# Mutating a minibinder against a Nostocaceae HEAT repeat protein

The target is a HEAT repeat domain-containing protein from Nostocaceae.

Target sequence: MNARVQQLIQISTYRSLTSQEEKVILDYLKSIPEVAVYEIIKSMVEQKSLVTIVIAKKVLHKKDYVTKMFSYGVLESNAQSIKLWLDFAIPKLGFKSVVKLIEDLNNDSNRLIEKAVYWLPLFISENENRSWNLLEKLREKVKCSPI

Starting minibinder: SLLRRAKRILFRIYAIAEAAIKEEENEEVAKAKDDEERKEIYEKYDDILNELAEALFEGMDIADALLS

Predicted structure:
Amino acid sequence: MNARVQQLIQISTYRSLTSQEEKVILDYLKSIPEVAVYEIIKSMVEQKSLVTIVIAKKVLHKKDYVTKMFSYGVLESNAQSIKLWLDFAIPKLGFKSVVKLIEDLNNDSNRLIEKAVYWLPLFISENENRSWNLLEKLREKVKCSPI
Amino acid sequence: SLLRRAKRILFRIYAIAEAAIKEEENEEVAKAKDDEERKEIYEKYDDILNELAEALFEGMDIADALLS
Repeated sequence: MNARVQQLIQISTYRSLTSQEEKVILDYLKSIPEVAVYEIIKSMVEQKSLVTIVIAKKVLHKKDYVTKMFSYGVLESNAQSIKLWLDFAIPKLGFKSVVKLIEDLNNDSNRLIEKAVYWLPLFISENENRSWNLLEKLREKVKCSPI
Repeated sequence: SLLRRAKRILFRIYAIAEAAIKEEENEEVAKAKDDEERKEIYEKYDDILNELAEALFEGMDIADALLS
């Protein structure tokens, strides 16, 4: 990996990057295979880089890598950053596919469905009845008795 | 539906508050002397933004209780 790119990724764990600094990272990532891009973005998630999702949106395109990145990133997220990972994934995979991922990832430890159902209305148009029905089915799983 | 509209209003309020909080974060970051101080500021505001998201969730639970 280019030494300047490595340095900028490190810097991005402490501050936002300028547009020029971000461009250096983007130009490099667009020049390498997407499998290598995925590994670098995953490392940026692990390091808590402030520019991770912004860069991921611009350089991850294959549905397999978008799926893997969403799955990893959303599980490392707090309440507000779940919204950011939904905004990354839904335009690339579609609403139905992301709901399915949330269901598959959900467990008693992460309680992902419980958190995600608050944000999902943000991504549905008023007249999009299939998406509203999918959301209601997902919400029903949260309403199961906790006892 | 009325419930969906109420939730959109809550999202708009959240977006306004989020923008104001990020503006305050930017102002504090601009005054920071080094990267250690910037990191502390980002961590502080990450906690504040998470609290805002949790407040939004409470508002949505109230809307569900009143309008569903």

All structures and outcomes here are computed rather than measured, with each effect based on how a prediction model rates the interface.

## 1. F57W and D61M

Does pairing F57W with D61M tighten or loosen the starting design's predicted grip?

Result: It loosens it greatly.

On binder helix 2, F57 rests against target A79, Y118 and W119, while D61 hydrogen-bonds to target Y118. The mutant cannot be placed reliably on the target. Tryptophan may be too bulky, and methionine gives up the hydrogen bond, but the effects cannot be separated. The starting design remains the reference, the best design so far, on which each mutant is built.

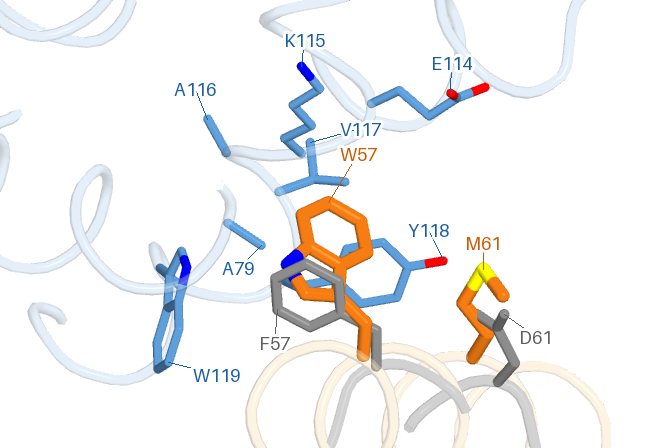
F57W and D61M laid onto the earlier pose near target A79, Y118 and W119, with old side chains gray, new ones orange and target residues blue. Here and below, any dashes link polar atoms that lie close in one sampled model; the text goes by what most predictions agree on, which may be fewer bonds.

## 2. N50D

Is the N50D mutant predicted to bind more strongly than the reference?

Result: No, about equally.

Binder N50, on helix 2, sits against target N78 and hydrogen-bonds to the backbone of target A79. Aspartate has nearly the same shape and keeps these contacts, which probably explains the tie. The mutation is not kept.

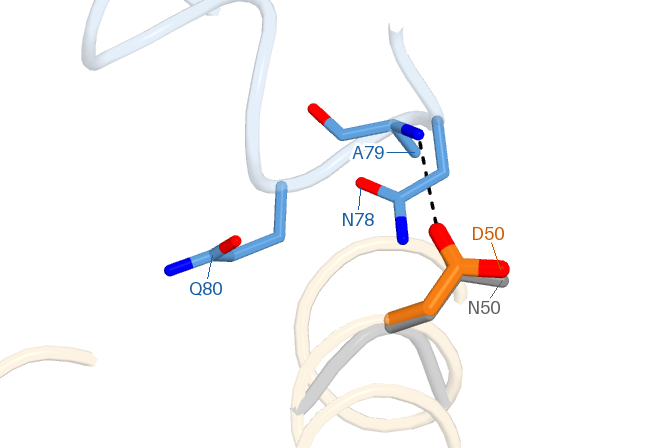
N50D beside target N78, A79 and Q80.

## 3. D35E and D46E

What do D35E and D46E do to predicted binding?

Result: Binding becomes weaker.

Both mutations lengthen an acidic side chain on helix 2. Binder E35 still lies against target Y14, but E46 only grazes target N78, whereas D46 hydrogen-bonds to target N78 and Q80. This suggests that the site suits aspartate's shorter reach, although neither mutation is tested alone. Both are dropped.

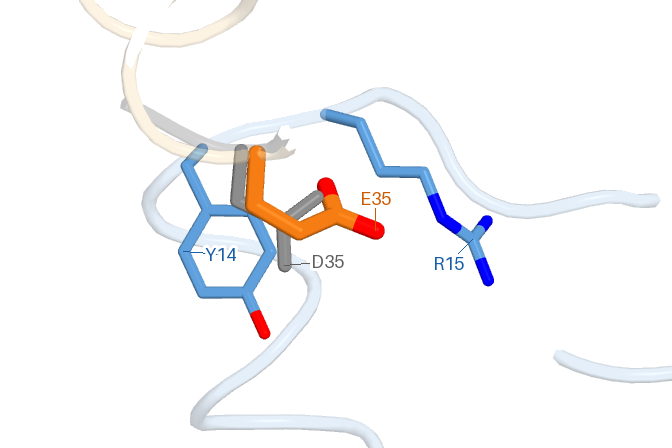
D35E beside target Y14 and R15.

## 4. Y14I and R38F

How does a binder carrying Y14I and R38F compare with the reference?

Result: It is predicted to fall far short.

The binder's Y14, on helix 1, leans on target W119, and its R38, on helix 2, brushes the target's Y14 and R15. The mutant has no trustworthy docked arrangement. Losing an aromatic partner for target W119 is a plausible cause, but the new phenylalanine could also contribute. The reference stands.

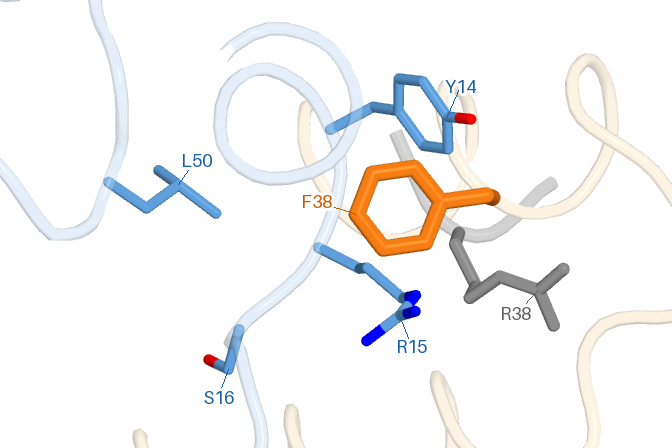
R38F near target Y14, R15, S16 and L50.

## 5. D35E and Y42F

Do D35E and Y42F strengthen or weaken the modelled hold on the target?

Result: They weaken it.

Binder Y42, on helix 2, nestles against target Y14, R15 and L50 and hydrogen-bonds to the backbone of target S16. Phenylalanine lacks the hydroxyl and retains only the L50 contact. Binder E35 trades target Y14 for a salt bridge with target R15, while binder D46 loses its bond to target N78. The new salt bridge apparently cannot offset these losses, and neither mutation is kept.

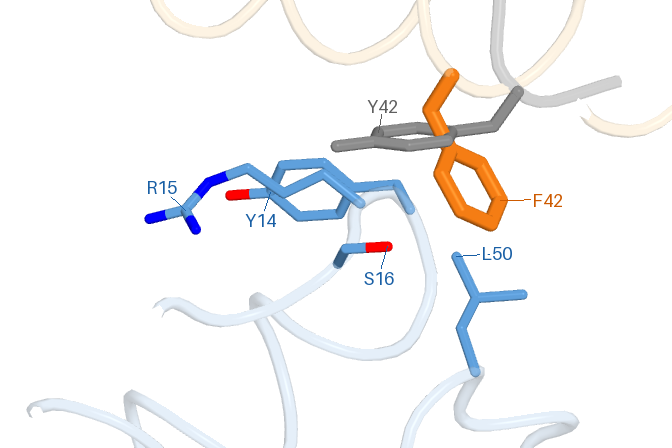
Y42F among target Y14, R15, S16 and L50.

## 6. N50D and E54Y

Does combining N50D with E54Y give a stronger predicted binder?

Result: Yes, a stronger one.

On helix 2, binder E54 scarcely reaches target A79, whereas Y54 settles against it. Binder D50 adds a hydrogen bond to the backbone of target Q80, and binder F57 gains contact with target K115. Since N50D alone is neutral, the gain probably needs the tyrosine, whose ring can cover alanine's nonpolar surface, perhaps with help from D50. Both mutations enter the new reference.

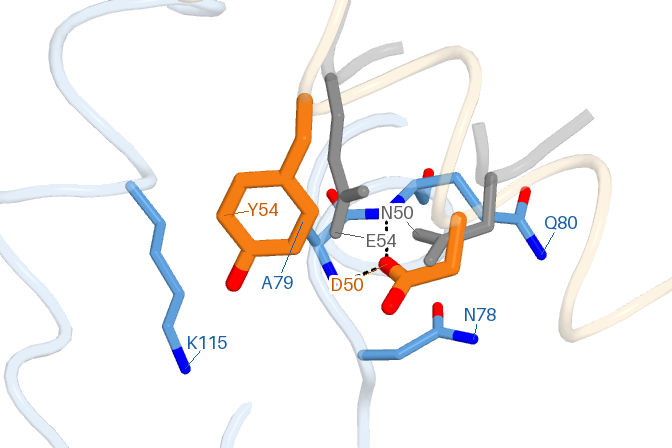
N50D and E54Y with target N78, A79, Q80 and K115.

## 7. Y54P

What happens to computed binding with Y54P?

Result: It becomes much weaker.

Binder position 54 loses its contact with target A79, and the damage spreads. Binder D46 stops bonding to target N78 and Q80, and binder L49 leaves Q80, although binder D50 gains a bond to N78. Proline lacks the backbone NH that a helix relies on, so it probably distorts helix 2. Y54 stays.

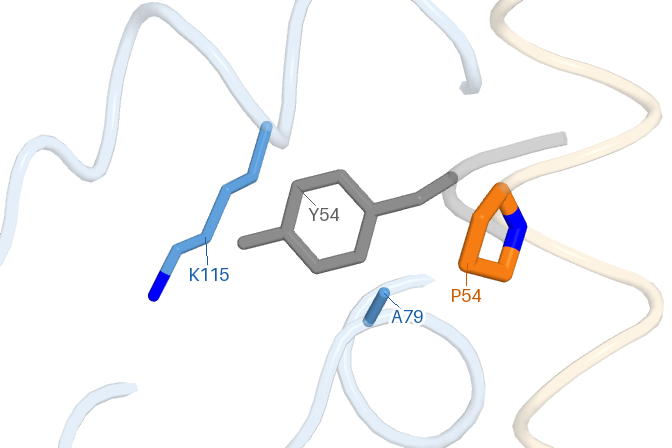
Y54P near target A79 and K115.

## 8. D46K and M60Y

How does the mutant with D46K and M60Y fare against the reference?

Result: It is predicted to do far worse.

Binder K46 still reaches target N78, but gives up aspartate's bond to target Q80 and brings a positive charge near target K48. Further along helix 2, Y60 contacts target Y118 as methionine does. Binder R4, F11 and F57 also lose contacts, while binder E18 gains a bond to target Q80. Charge repulsion is a likely contributor, though Y60 cannot be cleared. Both mutations are discarded.

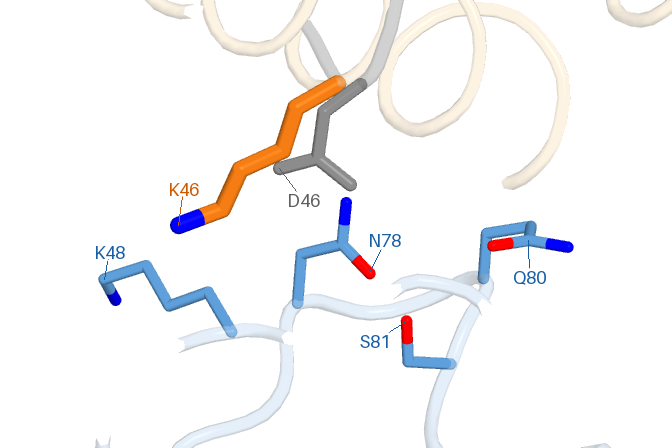
D46K with target K48, N78, Q80 and S81.

## 9. R4Q

Does R4Q firm up or relax the binder's expected grip?

Result: It relaxes it.

In the reference, R4 near the start of helix 1 lies against target W132 and holds target E126 through a salt bridge and a hydrogen bond to its backbone. Glutamine makes no lasting contact, presumably because it is shorter and uncharged. R4 is retained.

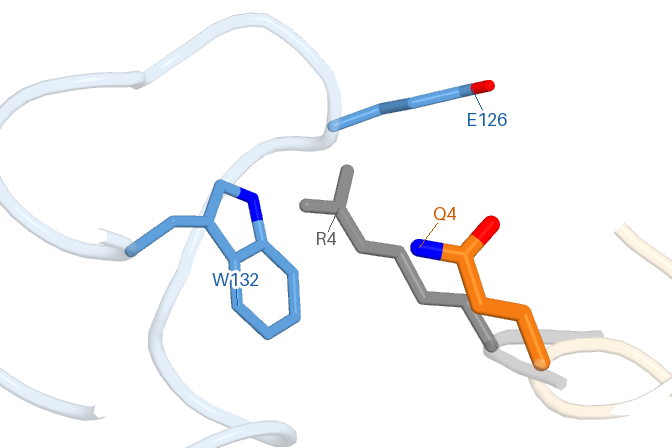
R4Q near target E126 and W132.

## 10. K7Q and F11I

Is predicted binding stronger with K7Q and F11I?

Result: No, it is weaker.

On helix 1, K7Q removes a positive charge near target R139, which ought to help. However, binder F11 spans target W119, P121 and L122, and isoleucine reaches only L122. Losing the broad ring probably outweighs both the charge relief and new polar links from binder R8 to target I124 and binder E18 to target K83. Neither mutation carries forward.

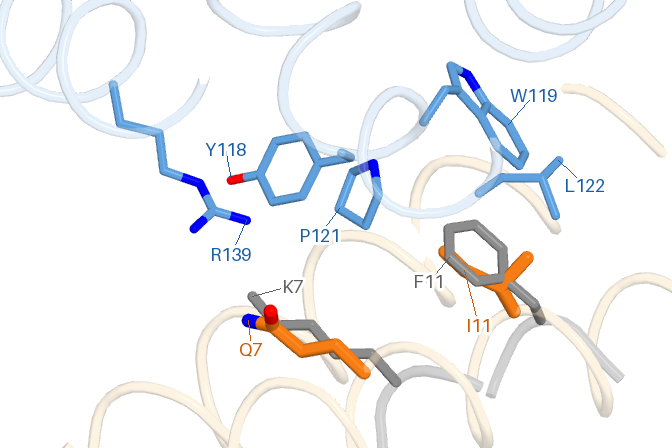
F11I and K7Q with target W119, P121, L122 and R139.

## 11. A53L

What effect does A53L have on modelled binding?

Result: Binding weakens sharply.

Binder A53 tucks its methyl group against target A79, Q80 and W119. With leucine, the prediction finds no convincing way to dock. Helix 2 probably approaches the target too closely here to fit the larger side chain, so alanine stays.

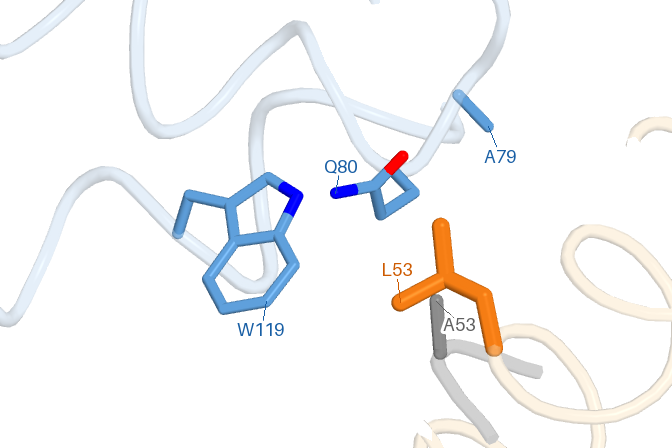
A53L beside target A79, Q80 and W119.

## 12. D50I

How does D50I measure up to the reference?

Result: It is expected to underperform by a wide margin.

Binder D50 touches target N78 and hydrogen-bonds to the backbone of target A79 and Q80. The mutant's placement is uncertain, but isoleucine's side chain cannot form those bonds and would probably cover polar backbone groups without satisfying them. D50 remains.

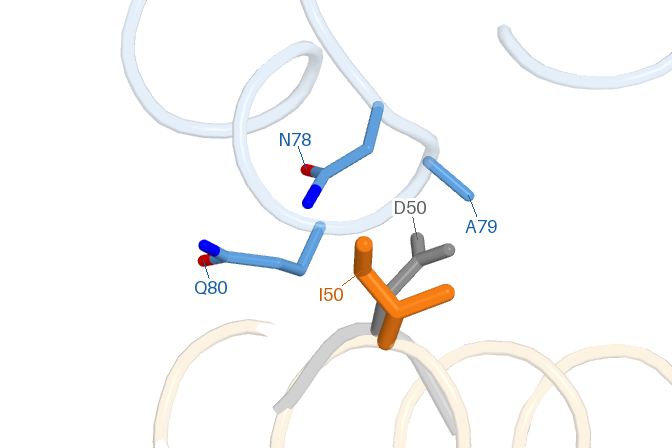
D50I laid onto the earlier pose beside target N78, A79 and Q80.

## 13. F57L

Does F57L weaken or strengthen the predicted grip?

Result: It weakens it greatly.

Binder F57 fits among target A79, K115, Y118 and W119. Leucine is also hydrophobic, yet yields no dependable complex. This patch seems to need the size and flat shape of a phenyl ring, and F57 is kept.

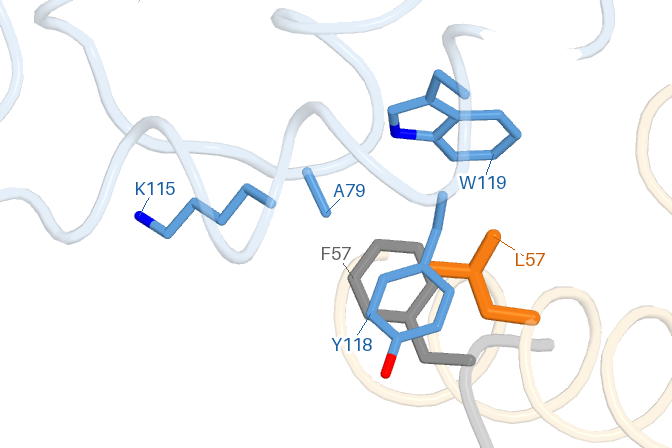
F57L among target A79, K115, Y118 and W119.

## 14. Y54E and F57S

Is the mutant with Y54E and F57S computed to bind more tightly than the reference?

Result: No, far more weakly.

These mutations remove the binder rings that cover target A79 and its neighbors K115, Y118 and W119, and no clear binding mode emerges. Given the F57L outcome, small, polar serine could be enough to explain this, though restoring E54 may add to the loss. The reference is unchanged.

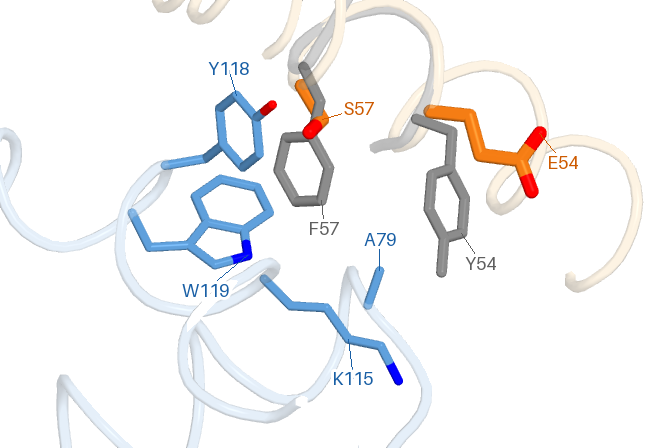
F57S and Y54E laid onto the earlier pose near target A79, K115, Y118 and W119.

## 15. S1K and D61M

How do S1K and D61M change predicted binding?

Result: They make it weaker.

At the binder's N-terminus, S1 hydrogen-bonds through its backbone to target E126, while K1 finds no stable partner. Binder M61 still touches target Y118 but lacks aspartate's hydrogen bond. Either loss could matter, and new links from binder E18 to target K83 and binder Y42 to target S16 apparently do not compensate. Both mutations are dropped.

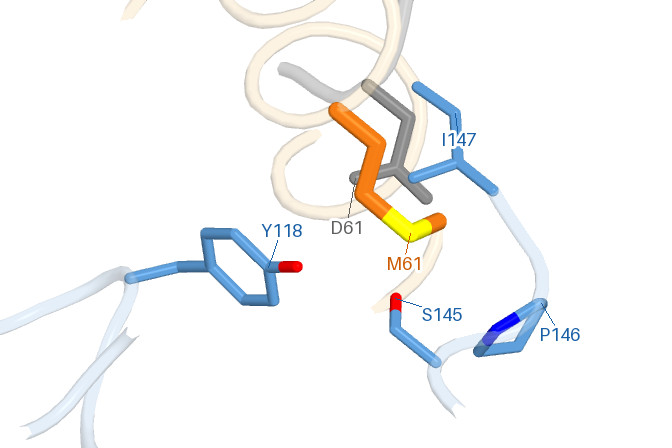
D61M near target Y118, S145, P146 and I147.

## 16. K7Y

How does K7Y perform relative to the reference?

Result: It is predicted to outperform it.

Binder K7 holds a positive charge close to target R139. Tyrosine instead hydrogen-bonds to that arginine and rests against target P121 and W132, so the gain probably combines relieved repulsion with a better fit. Binder R4 also gains a hydrogen bond to target N129, and binder E18 a salt bridge with target K83. This mutant becomes the reference.

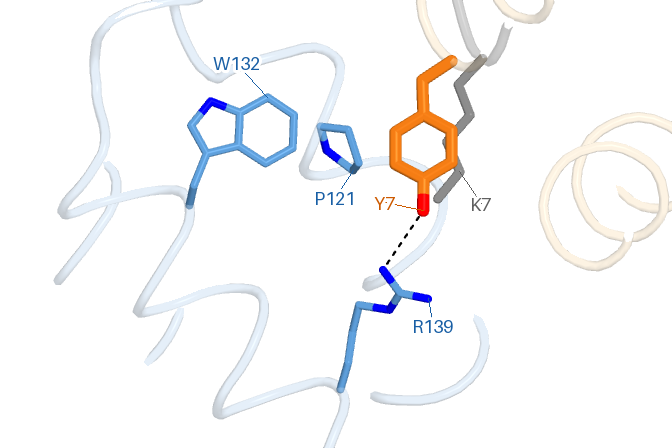
K7Y with target P121, W132 and R139.

## 17. E37K and R38S

Do E37K and R38S tighten or loosen the modelled grip?

Result: Neither; it is essentially unchanged.

On helix 2, position 37 makes no persistent target contact with either charge. Binder R38 only skims target Y14 and R15, and serine still skims that tyrosine. Both positions appear peripheral, and the mutations are not kept.

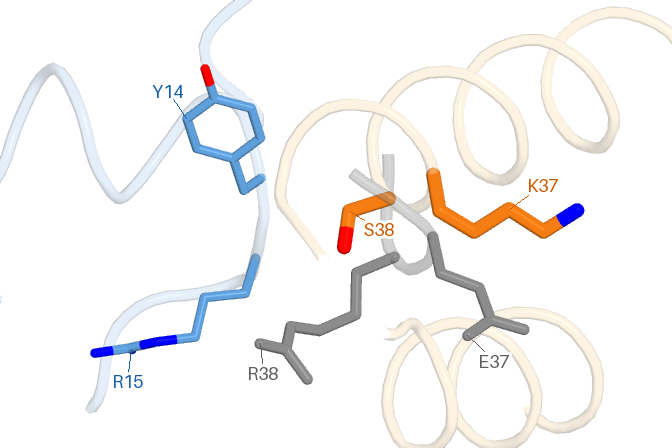
R38S and E37K shown with target Y14 and R15.

## What this target wants from a binder

The best design is mutant 16, which carries K7Y, N50D and E54Y. It is predicted to bind far better than the starting design, with a confidently modelled interface.

Final sequence: SLLRRAYRILFRIYAIAEAAIKEEENEEVAKAKDDEERKEIYEKYDDILDELAYALFEGMDIADALLS

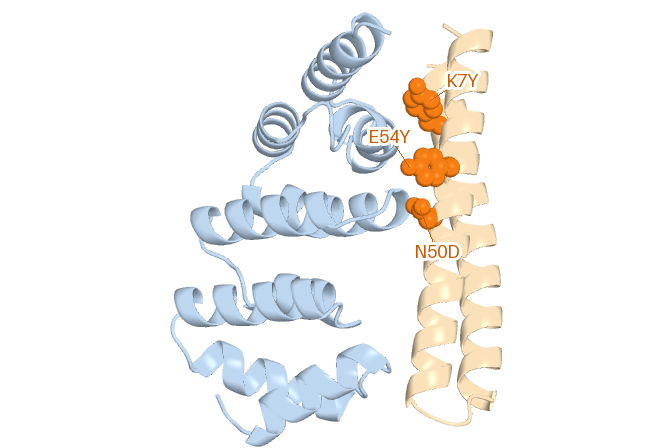
The final complex, with the target pale blue, the binder pale orange and the side chains changed by K7Y, N50D and E54Y as orange spheres.

The predictions favor a close, largely aromatic fit around target A79, Y118 and W119. On the binder, that means phenylalanine at 57, a small alanine at 53 and probably tyrosine at 54. Binder F11, Y14, L56 and M60 extend this surface, and D61 adds a hydrogen bond, though their individual contributions are not isolated.

Along target N78 to Q80, they favor short hydrogen-bonding side chains: aspartate at binder 46 and 50, with asparagine about equal at 50 in the starting design. Binder Y42 also appears worth keeping against target Y14, R15 and L50. On helix 1, they favor arginine at 4 for target E126 and W132, and tyrosine at 7 for target P121, W132 and R139.

The predictions argue against bulk at binder 53, proline at 54, a hydrophobic side chain at 50 and replacing F57. Lysine near the target's positive charges, as at binder 7 and probably 46, is also best avoided.